# Recognizing the helical face of an HPt domain

The binding site on this HPt domain-containing protein from Endozoicomonas poses a problem of mixed chemistry. Its helices display hydrophobic side chains next to charged and polar ones, so a binder must cover the former while compensating the latter for any water it displaces.

Target sequence: MLDLTNLQQITDGNRAMLNSLLSEFVRTTDSDLKDLANAVSSQQKDLITRLSHRIKGAASIVGASELAELTGELETKGKQAHPDDSSELLNKIIDCYNDVSKEIDLYK

Starting minibinder, 67 residues: QPTRKELVERLENLLKIAKNLGNKIATRFVPFIYDLFVDDDEDDDDDDADALEAAADWADRIIKRAA

Backbone model:
């Protein structure tokens, strides 16, 4: 679920700027998720942690709280000495992001 | 890699720039980022640094678009 309350208040009716912020989120998160999927596939622990944290921050900014929670879980997993296979959590993150992206399309 | 402290200073400088330029959106956005990532006394080992750096880049882009 996407909660745009804060961004709507910040942009104060400037629809072009709100759309620009949402497009920036989609553009950067599309890229970061591709990089995250590669990092998970290659078991690059440090990169998994850093990319998960970046996506979590972006999700928090746009009010995508479930996406932020899931990426926070993957970030925590990446910090473990012996992280388990992250593929299932990555799939949940991708599914959640796809839902968020559809909600953004509806608001634009 | 910048530290969390350096990134907090970056946000404070960006707010100053936004106010000097009269960029109302950036002037609202930077405090929102600050409250979201910085106002917490949580013990952080740079965990927030990557997210804070990305958020600062967003703020910088908002300021540059108004210029």
């Amino acid at each position: 679920m996407l909660d745009l309350t804060n961004l709507q208040q910040i942009t104060d009716g400037n629809r072009a700027m709100l759309n620009s912020l949402l497009s920036e989120f989609v553009r950067t998160t599309d890229s970061d998720l591709k990089d995250l999927a590669n990092a998970v596939s290659s078991q690059q622990k440090d990169l998994i942690t850093r990319l998960s944290h970046r996506i979590k921050g972006a999700a928090s900014i746009v009010g995508a709280s479930e996406l932020a929670e899931l990426t926070g879980e993957l970030e925590t997993k990446g910090k473990q000495a012996h992280p388990d296979d992250s593929s299932e959590l990555l799939n949940k993150i991708i599914d959640c992001y796809n839902d968020v992206s559809k909600e953004i399309d509806l608001y634009k | 890699q910048p530290t969390r402290k350096e990134l907090v200073e970056r946000l404070e400088n960006l707010l100053k720039i936004a106010k000097n330029l009269g960029n109302k959106i950036a002037t609202r956005f930077v405090p929102f980022i600050y409250d979201l990532f910085v106002d917490d006394d949580e013990d952080d080992d740079d965990d927030d640094a990557d997210a804070l750096e990305a958020a600062a880049d967003w703020a910088d882009r908002i300021i540059k678009r108004a210029a």

The structures and binding outcomes described here are computational predictions rather than measurements. Each design is built on the best design so far, and its replacements are carried forward only if it improves on that design.

## Glu53Ser

Binder Glu53, in helix 3, has no lasting contact with the target. The Glu53Ser variant is predicted to lose affinity. It has no reliable binding pose, a result the original contacts do not explain, and the starting design stays.

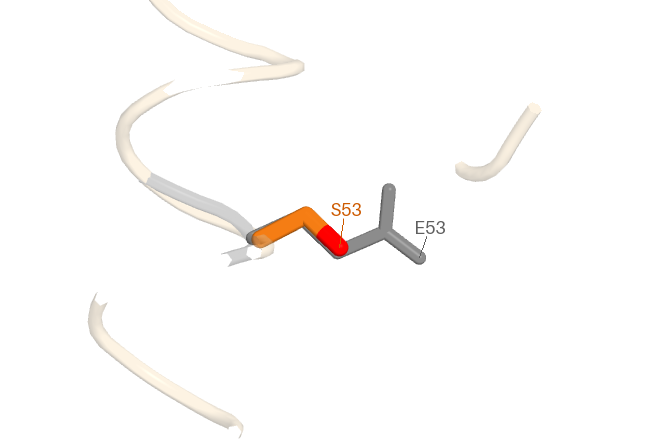
Glu53Ser, with the old side chain gray and the new one orange; target residues, blue in close-ups, are too distant to appear here. Here and below, any dashes link polar atoms that lie close in one sampled model; the text follows the consensus of the predictions, so the two can differ.

## Arg65Tyr

Binder Arg65, near the end of helix 3, hydrogen-bonds to target Ser20. Following Arg65Tyr, the binder is expected to bind far less tightly. Its placement becomes uncertain, perhaps because a rigid, neutral ring cannot reproduce arginine's flexible reach and charged tip.

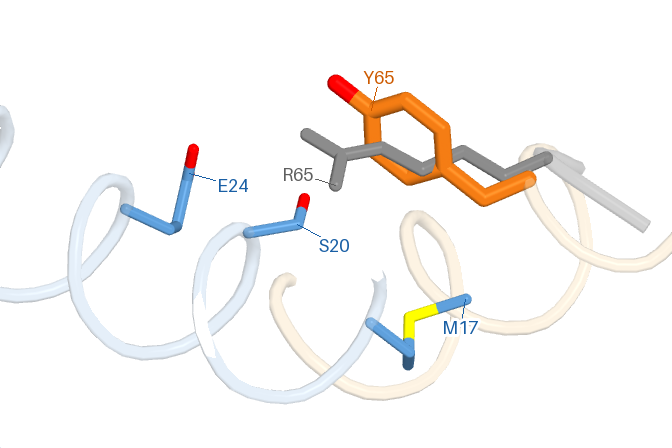
Arg65Tyr, laid onto the earlier pose, with target Met17, Ser20 and Glu24.

## Asp46Glu

Binder Asp46, in helix 3, has no consistent partner on the target. For the Asp46Glu variant, the computed affinity holds roughly steady. Glutamate finds no partner either, as seems reasonable for a small extension with the same charge, and aspartate is retained.

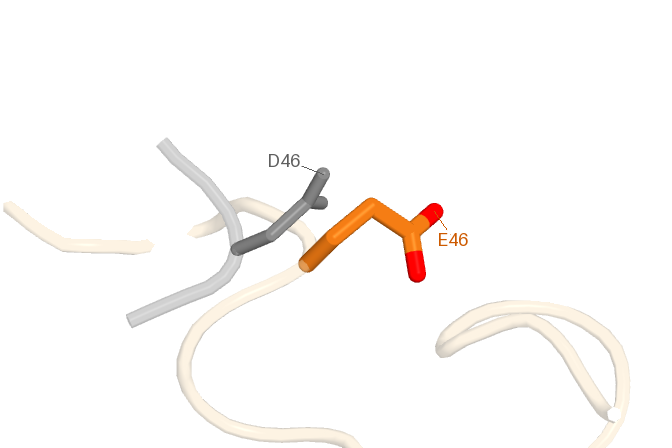
Asp46Glu, with no target residue near enough to draw.

## Arg65Ala

This replacement shortens binder Arg65, the partner of target Ser20, to a methyl group. Grafting Arg65Ala onto the best design so far loosens its modelled grip. No dependable pose emerges. Since both small and bulky substitutes fall short, arginine's polar tip probably matters.

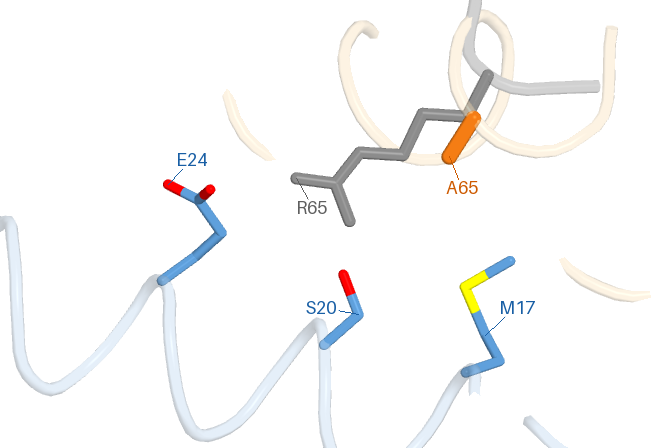
Arg65Ala beside target Met17, Ser20 and Glu24.

## Leu36Arg

Binder Leu36, in helix 2, rests against target Ser60 and Ile61. The Leu36Arg variant is predicted to lose affinity. The complex is poorly defined, plausibly because a charge is costly to bury against isoleucine.

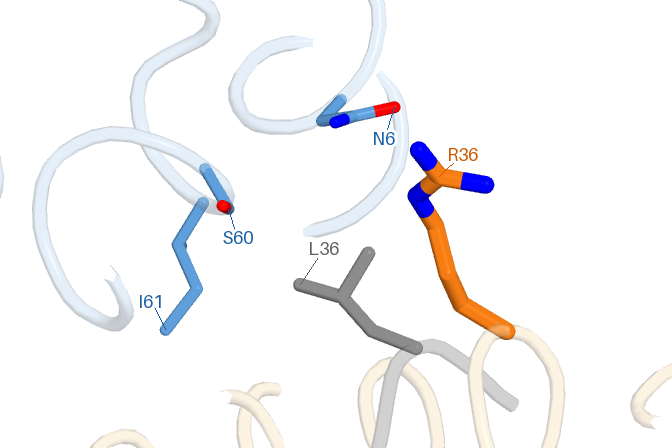
Leu36Arg with target Asn6, Ser60 and Ile61.

## Phe32Lys

Binder Phe32, in helix 2, lies across target Asn6, Ile10 and Ile61. Following Phe32Lys, the binder is expected to bind much less tightly. It finds no clear orientation, probably because lysine puts a charge where a broad ring covered two isoleucines.

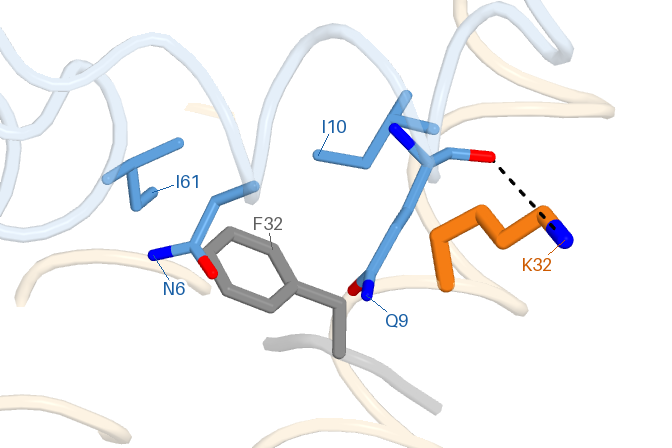
Phe32Lys with target Asn6, Gln9, Ile10 and Ile61.

## Phe29Leu and Glu53Ser

Binder Phe29, in helix 2, contacts target Ile10 and Ile61, while binder Glu53 has no regular partner. For the variant combining Phe29Leu and Glu53Ser, the predicted affinity improves, and both replacements are carried forward.

The pose shifts. Leu29 only grazes the two isoleucines, and Ser53 hydrogen-bonds to target His53. Binder Ile25 leaves target Thr11, Asn14 and Met17 for Leu21, binder Phe32 reaches target Gln9, and binder Asp50 forms a salt bridge with target Lys56. Because Glu53Ser alone is unfavorable, the smaller leucine may permit a seating in which serine is useful. Phe29Leu alone is untested.

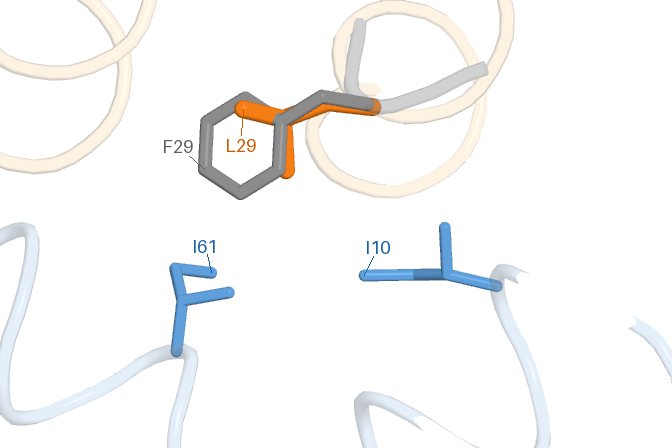
Phe29Leu, with the old binder laid onto the new pose, beside target Ile10 and Ile61.

## Arg28Asn

Binder Arg28, in helix 2, now brushes target Ile10, Thr11, Asp12 and Met17. Grafting Arg28Asn onto the best design so far greatly loosens its predicted grip. No pose is well supported. Light as those contacts are, arginine's length and its charge near the aspartate may be important.

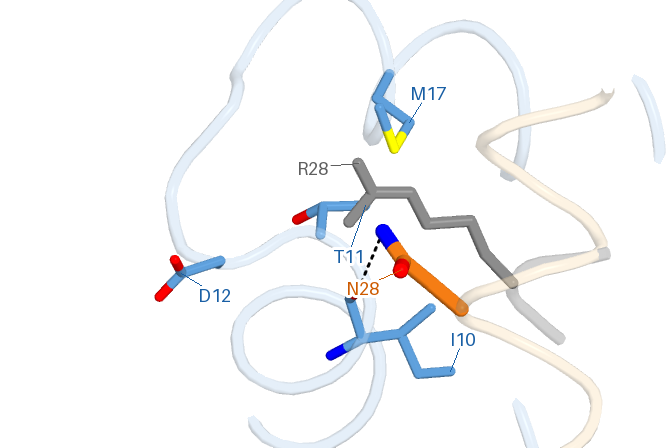
Arg28Asn with target Ile10, Thr11, Asp12 and Met17.

## Phe37Tyr

Binder Phe37, in helix 2, makes only glancing contact with target Ile61. The Phe37Tyr variant is predicted to gain affinity and becomes the best design so far. Tyrosine skims target Ser60 and Ile61, while binder Arg61 gains contact with target Asp32. A hydroxyl may suit this partly polar edge, although the benefit could be indirect.

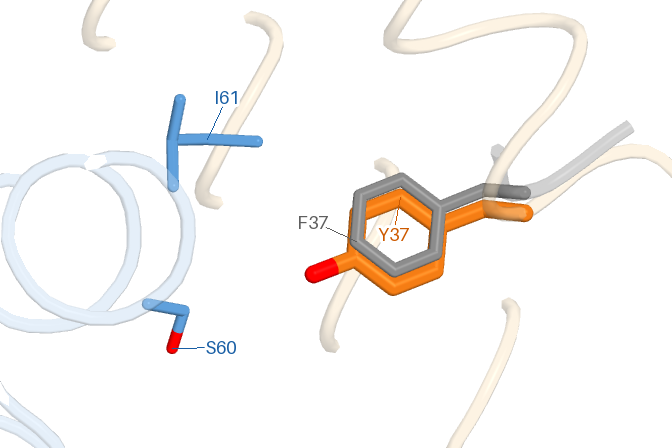
Phe37Tyr beside target Ser60 and Ile61.

## Phe32Thr

Binder Phe32 now covers target Asn6, Gln9 and Ile10. Following Phe32Thr, the binder is expected to bind far less tightly. Its position on the target is unresolved. Neutral threonine fares poorly, as lysine does, which suggests that losing the ring is the shared problem.

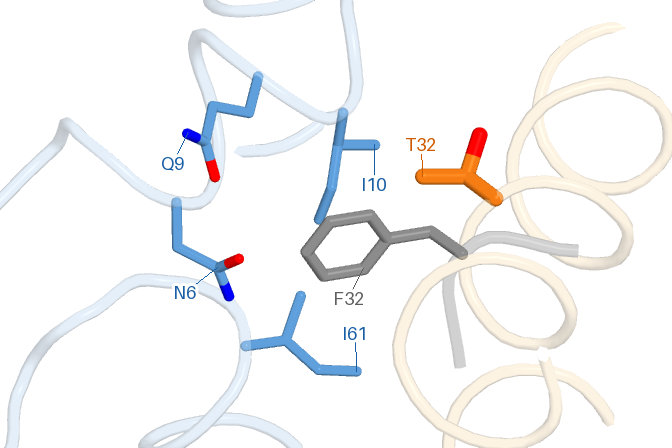
Phe32Thr with target Asn6, Gln9, Ile10 and Ile61.

## Asn23Ser

Binder Asn23 sits in a loop and makes no persistent target contact. For the Asn23Ser variant, the computed affinity improves, and the replacement is kept. Serine also lacks a steady partner, so the contacts leave this gain unexplained.

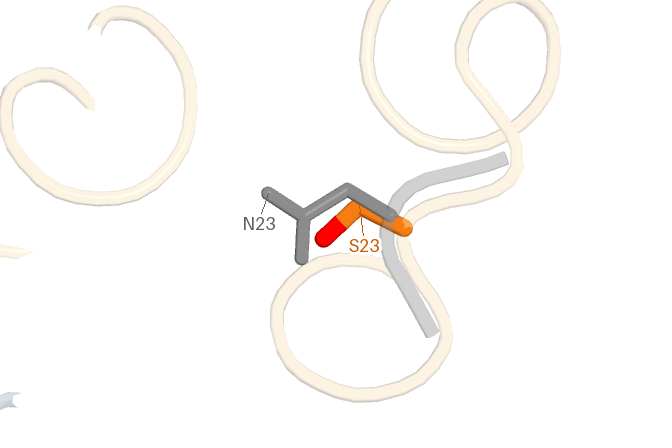
Asn23Ser, with no target residue within drawing range.

## Ile25Arg

Binder Ile25, in helix 2, nestles against target Ser20 and Leu21. Grafting Ile25Arg onto the best design so far sharply loosens its modelled grip. No convincing complex results. A long, charged side chain is probably a poor substitute for compact hydrocarbon beside leucine.

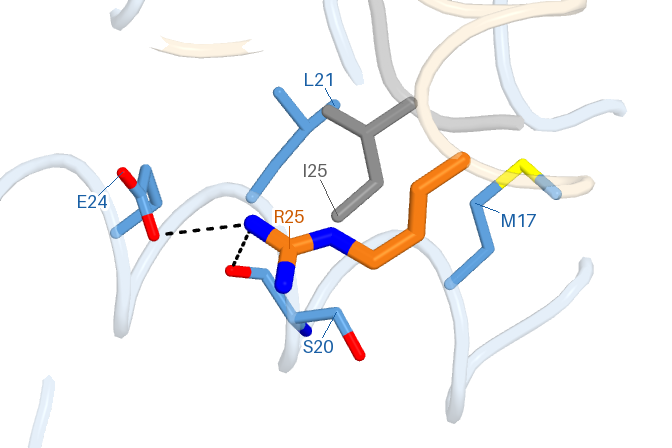
Ile25Arg with target Met17, Ser20, Leu21 and Glu24.

## Ile62Phe

Binder Ile62, in helix 3, leans on target Glu24. The Ile62Phe variant is predicted to lose much of its affinity. The binder cannot be placed reliably, possibly because the larger ring does not fit between the helices.

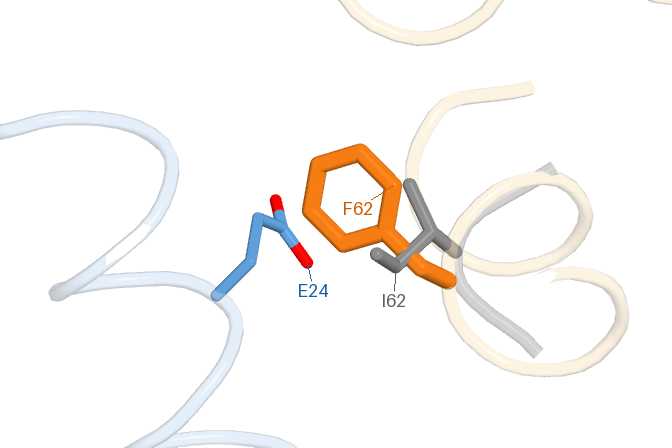
Ile62Phe, laid onto the earlier pose, beside target Glu24.

## Ala54Glu

Binder Ala54, in helix 3, touches target His53 and hydrogen-bonds to it through the backbone. Following Ala54Glu, the binder is expected to bind much less tightly. The pose becomes indeterminate. Glutamate's bulk and charge likely obstruct the close approach that alanine allows.

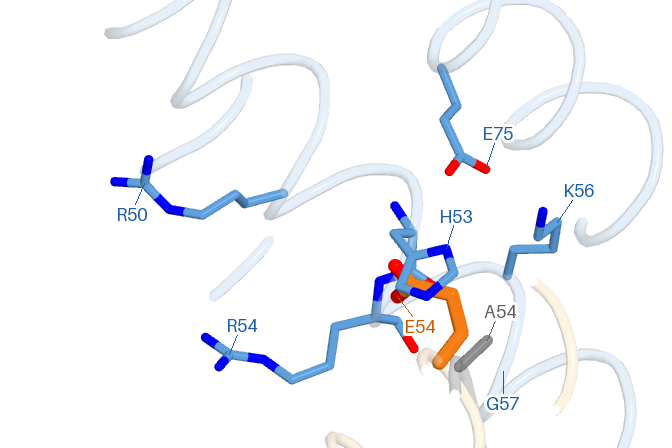
Ala54Glu, laid onto the earlier pose, with target residues including His53, Arg54, Lys56 and Gly57.

## Ala54Gly and Arg61Glu

Binder Ala54 lies against target His53. Further along helix 3, Arg61 contacts target Thr28, hydrogen-bonds to Ser31 and forms a salt bridge with Asp32, but also meets the like-charged target Arg54. For the variant combining Ala54Gly and Arg61Glu, the predicted affinity declines, and neither replacement is kept.

Gly54 retains the backbone hydrogen bond but loses the packing. Glu61 forms a salt bridge with target Arg54 and gives up its other partners. Binder Trp58 gains packing against target Thr28, while binder Ile25 loses target Ser20 and binder Arg65 loses its salt bridge to target Glu24. The new ion pair apparently cannot repay these losses, though neither replacement can be blamed alone.

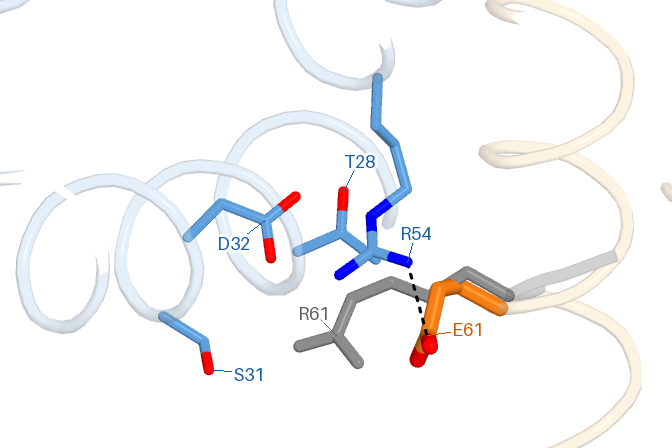
Arg61Glu with target Thr28, Ser31, Asp32 and Arg54.

## Ile62Glu

Binder Ile62 still rests on target Glu24. Grafting Ile62Glu onto the best design so far greatly loosens its predicted grip. No trustworthy pose remains, and repulsion between the glutamates is a plausible cause. Together with the phenylalanine result, this suggests a preference for a medium-sized aliphatic group.

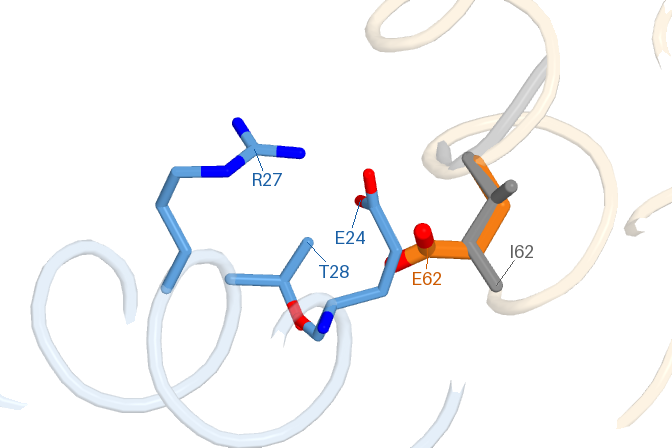
Ile62Glu, laid onto the earlier pose, with target Glu24, Arg27 and Thr28.

## The resulting design

The best design overall carries Asn23Ser, Phe29Leu, Phe37Tyr and Glu53Ser. It is predicted to bind far better than the start, and its interface is modelled with confidence.

Final sequence: QPTRKELVERLENLLKIAKNLGSKIATRLVPFIYDLYVDDDEDDDDDDADALSAAADWADRIIKRAA

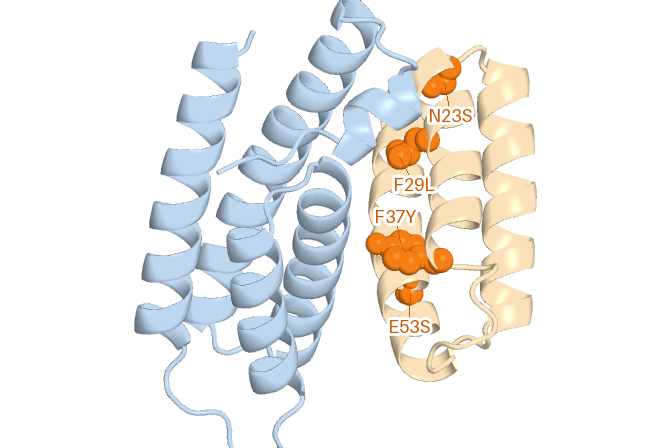
The final complex, with the target pale blue, the binder pale orange and side chains that differ from the start as orange spheres.

## What this target wants

Along binder helix 2, the predictions favor a hydrophobic residue at 25 against target Leu21, a long arginine at 28 reaching target Ile10, Met17 and the Thr11 backbone, and an aromatic ring at 32 over target Asn6, Gln9 and Ile10. They also favor leucine at 29 paired with serine at 53, tyrosine at 37 and, for unclear reasons, serine at loop position 23.

Along binder helix 3, they favor small residues at 53 and 54 beside target His53, isoleucine at 62 against target Glu24, and arginine at 65 pairing with that glutamate. Binder Arg61 engages target Ser31 and Asp32, though its contribution is not isolated. Binder Trp58 covers target Phe25, Ala58, Ile61 and Val62, and binder Asp50 pairs with target Lys56; both roles rest on modelled contacts alone.

The predictions disfavor charge in place of the hydrophobic residues at binder positions 25, 32, 36 and 62, bulkier groups at 54 and 62, and the loss of the ring at 32 or the arginines at 28 and 65.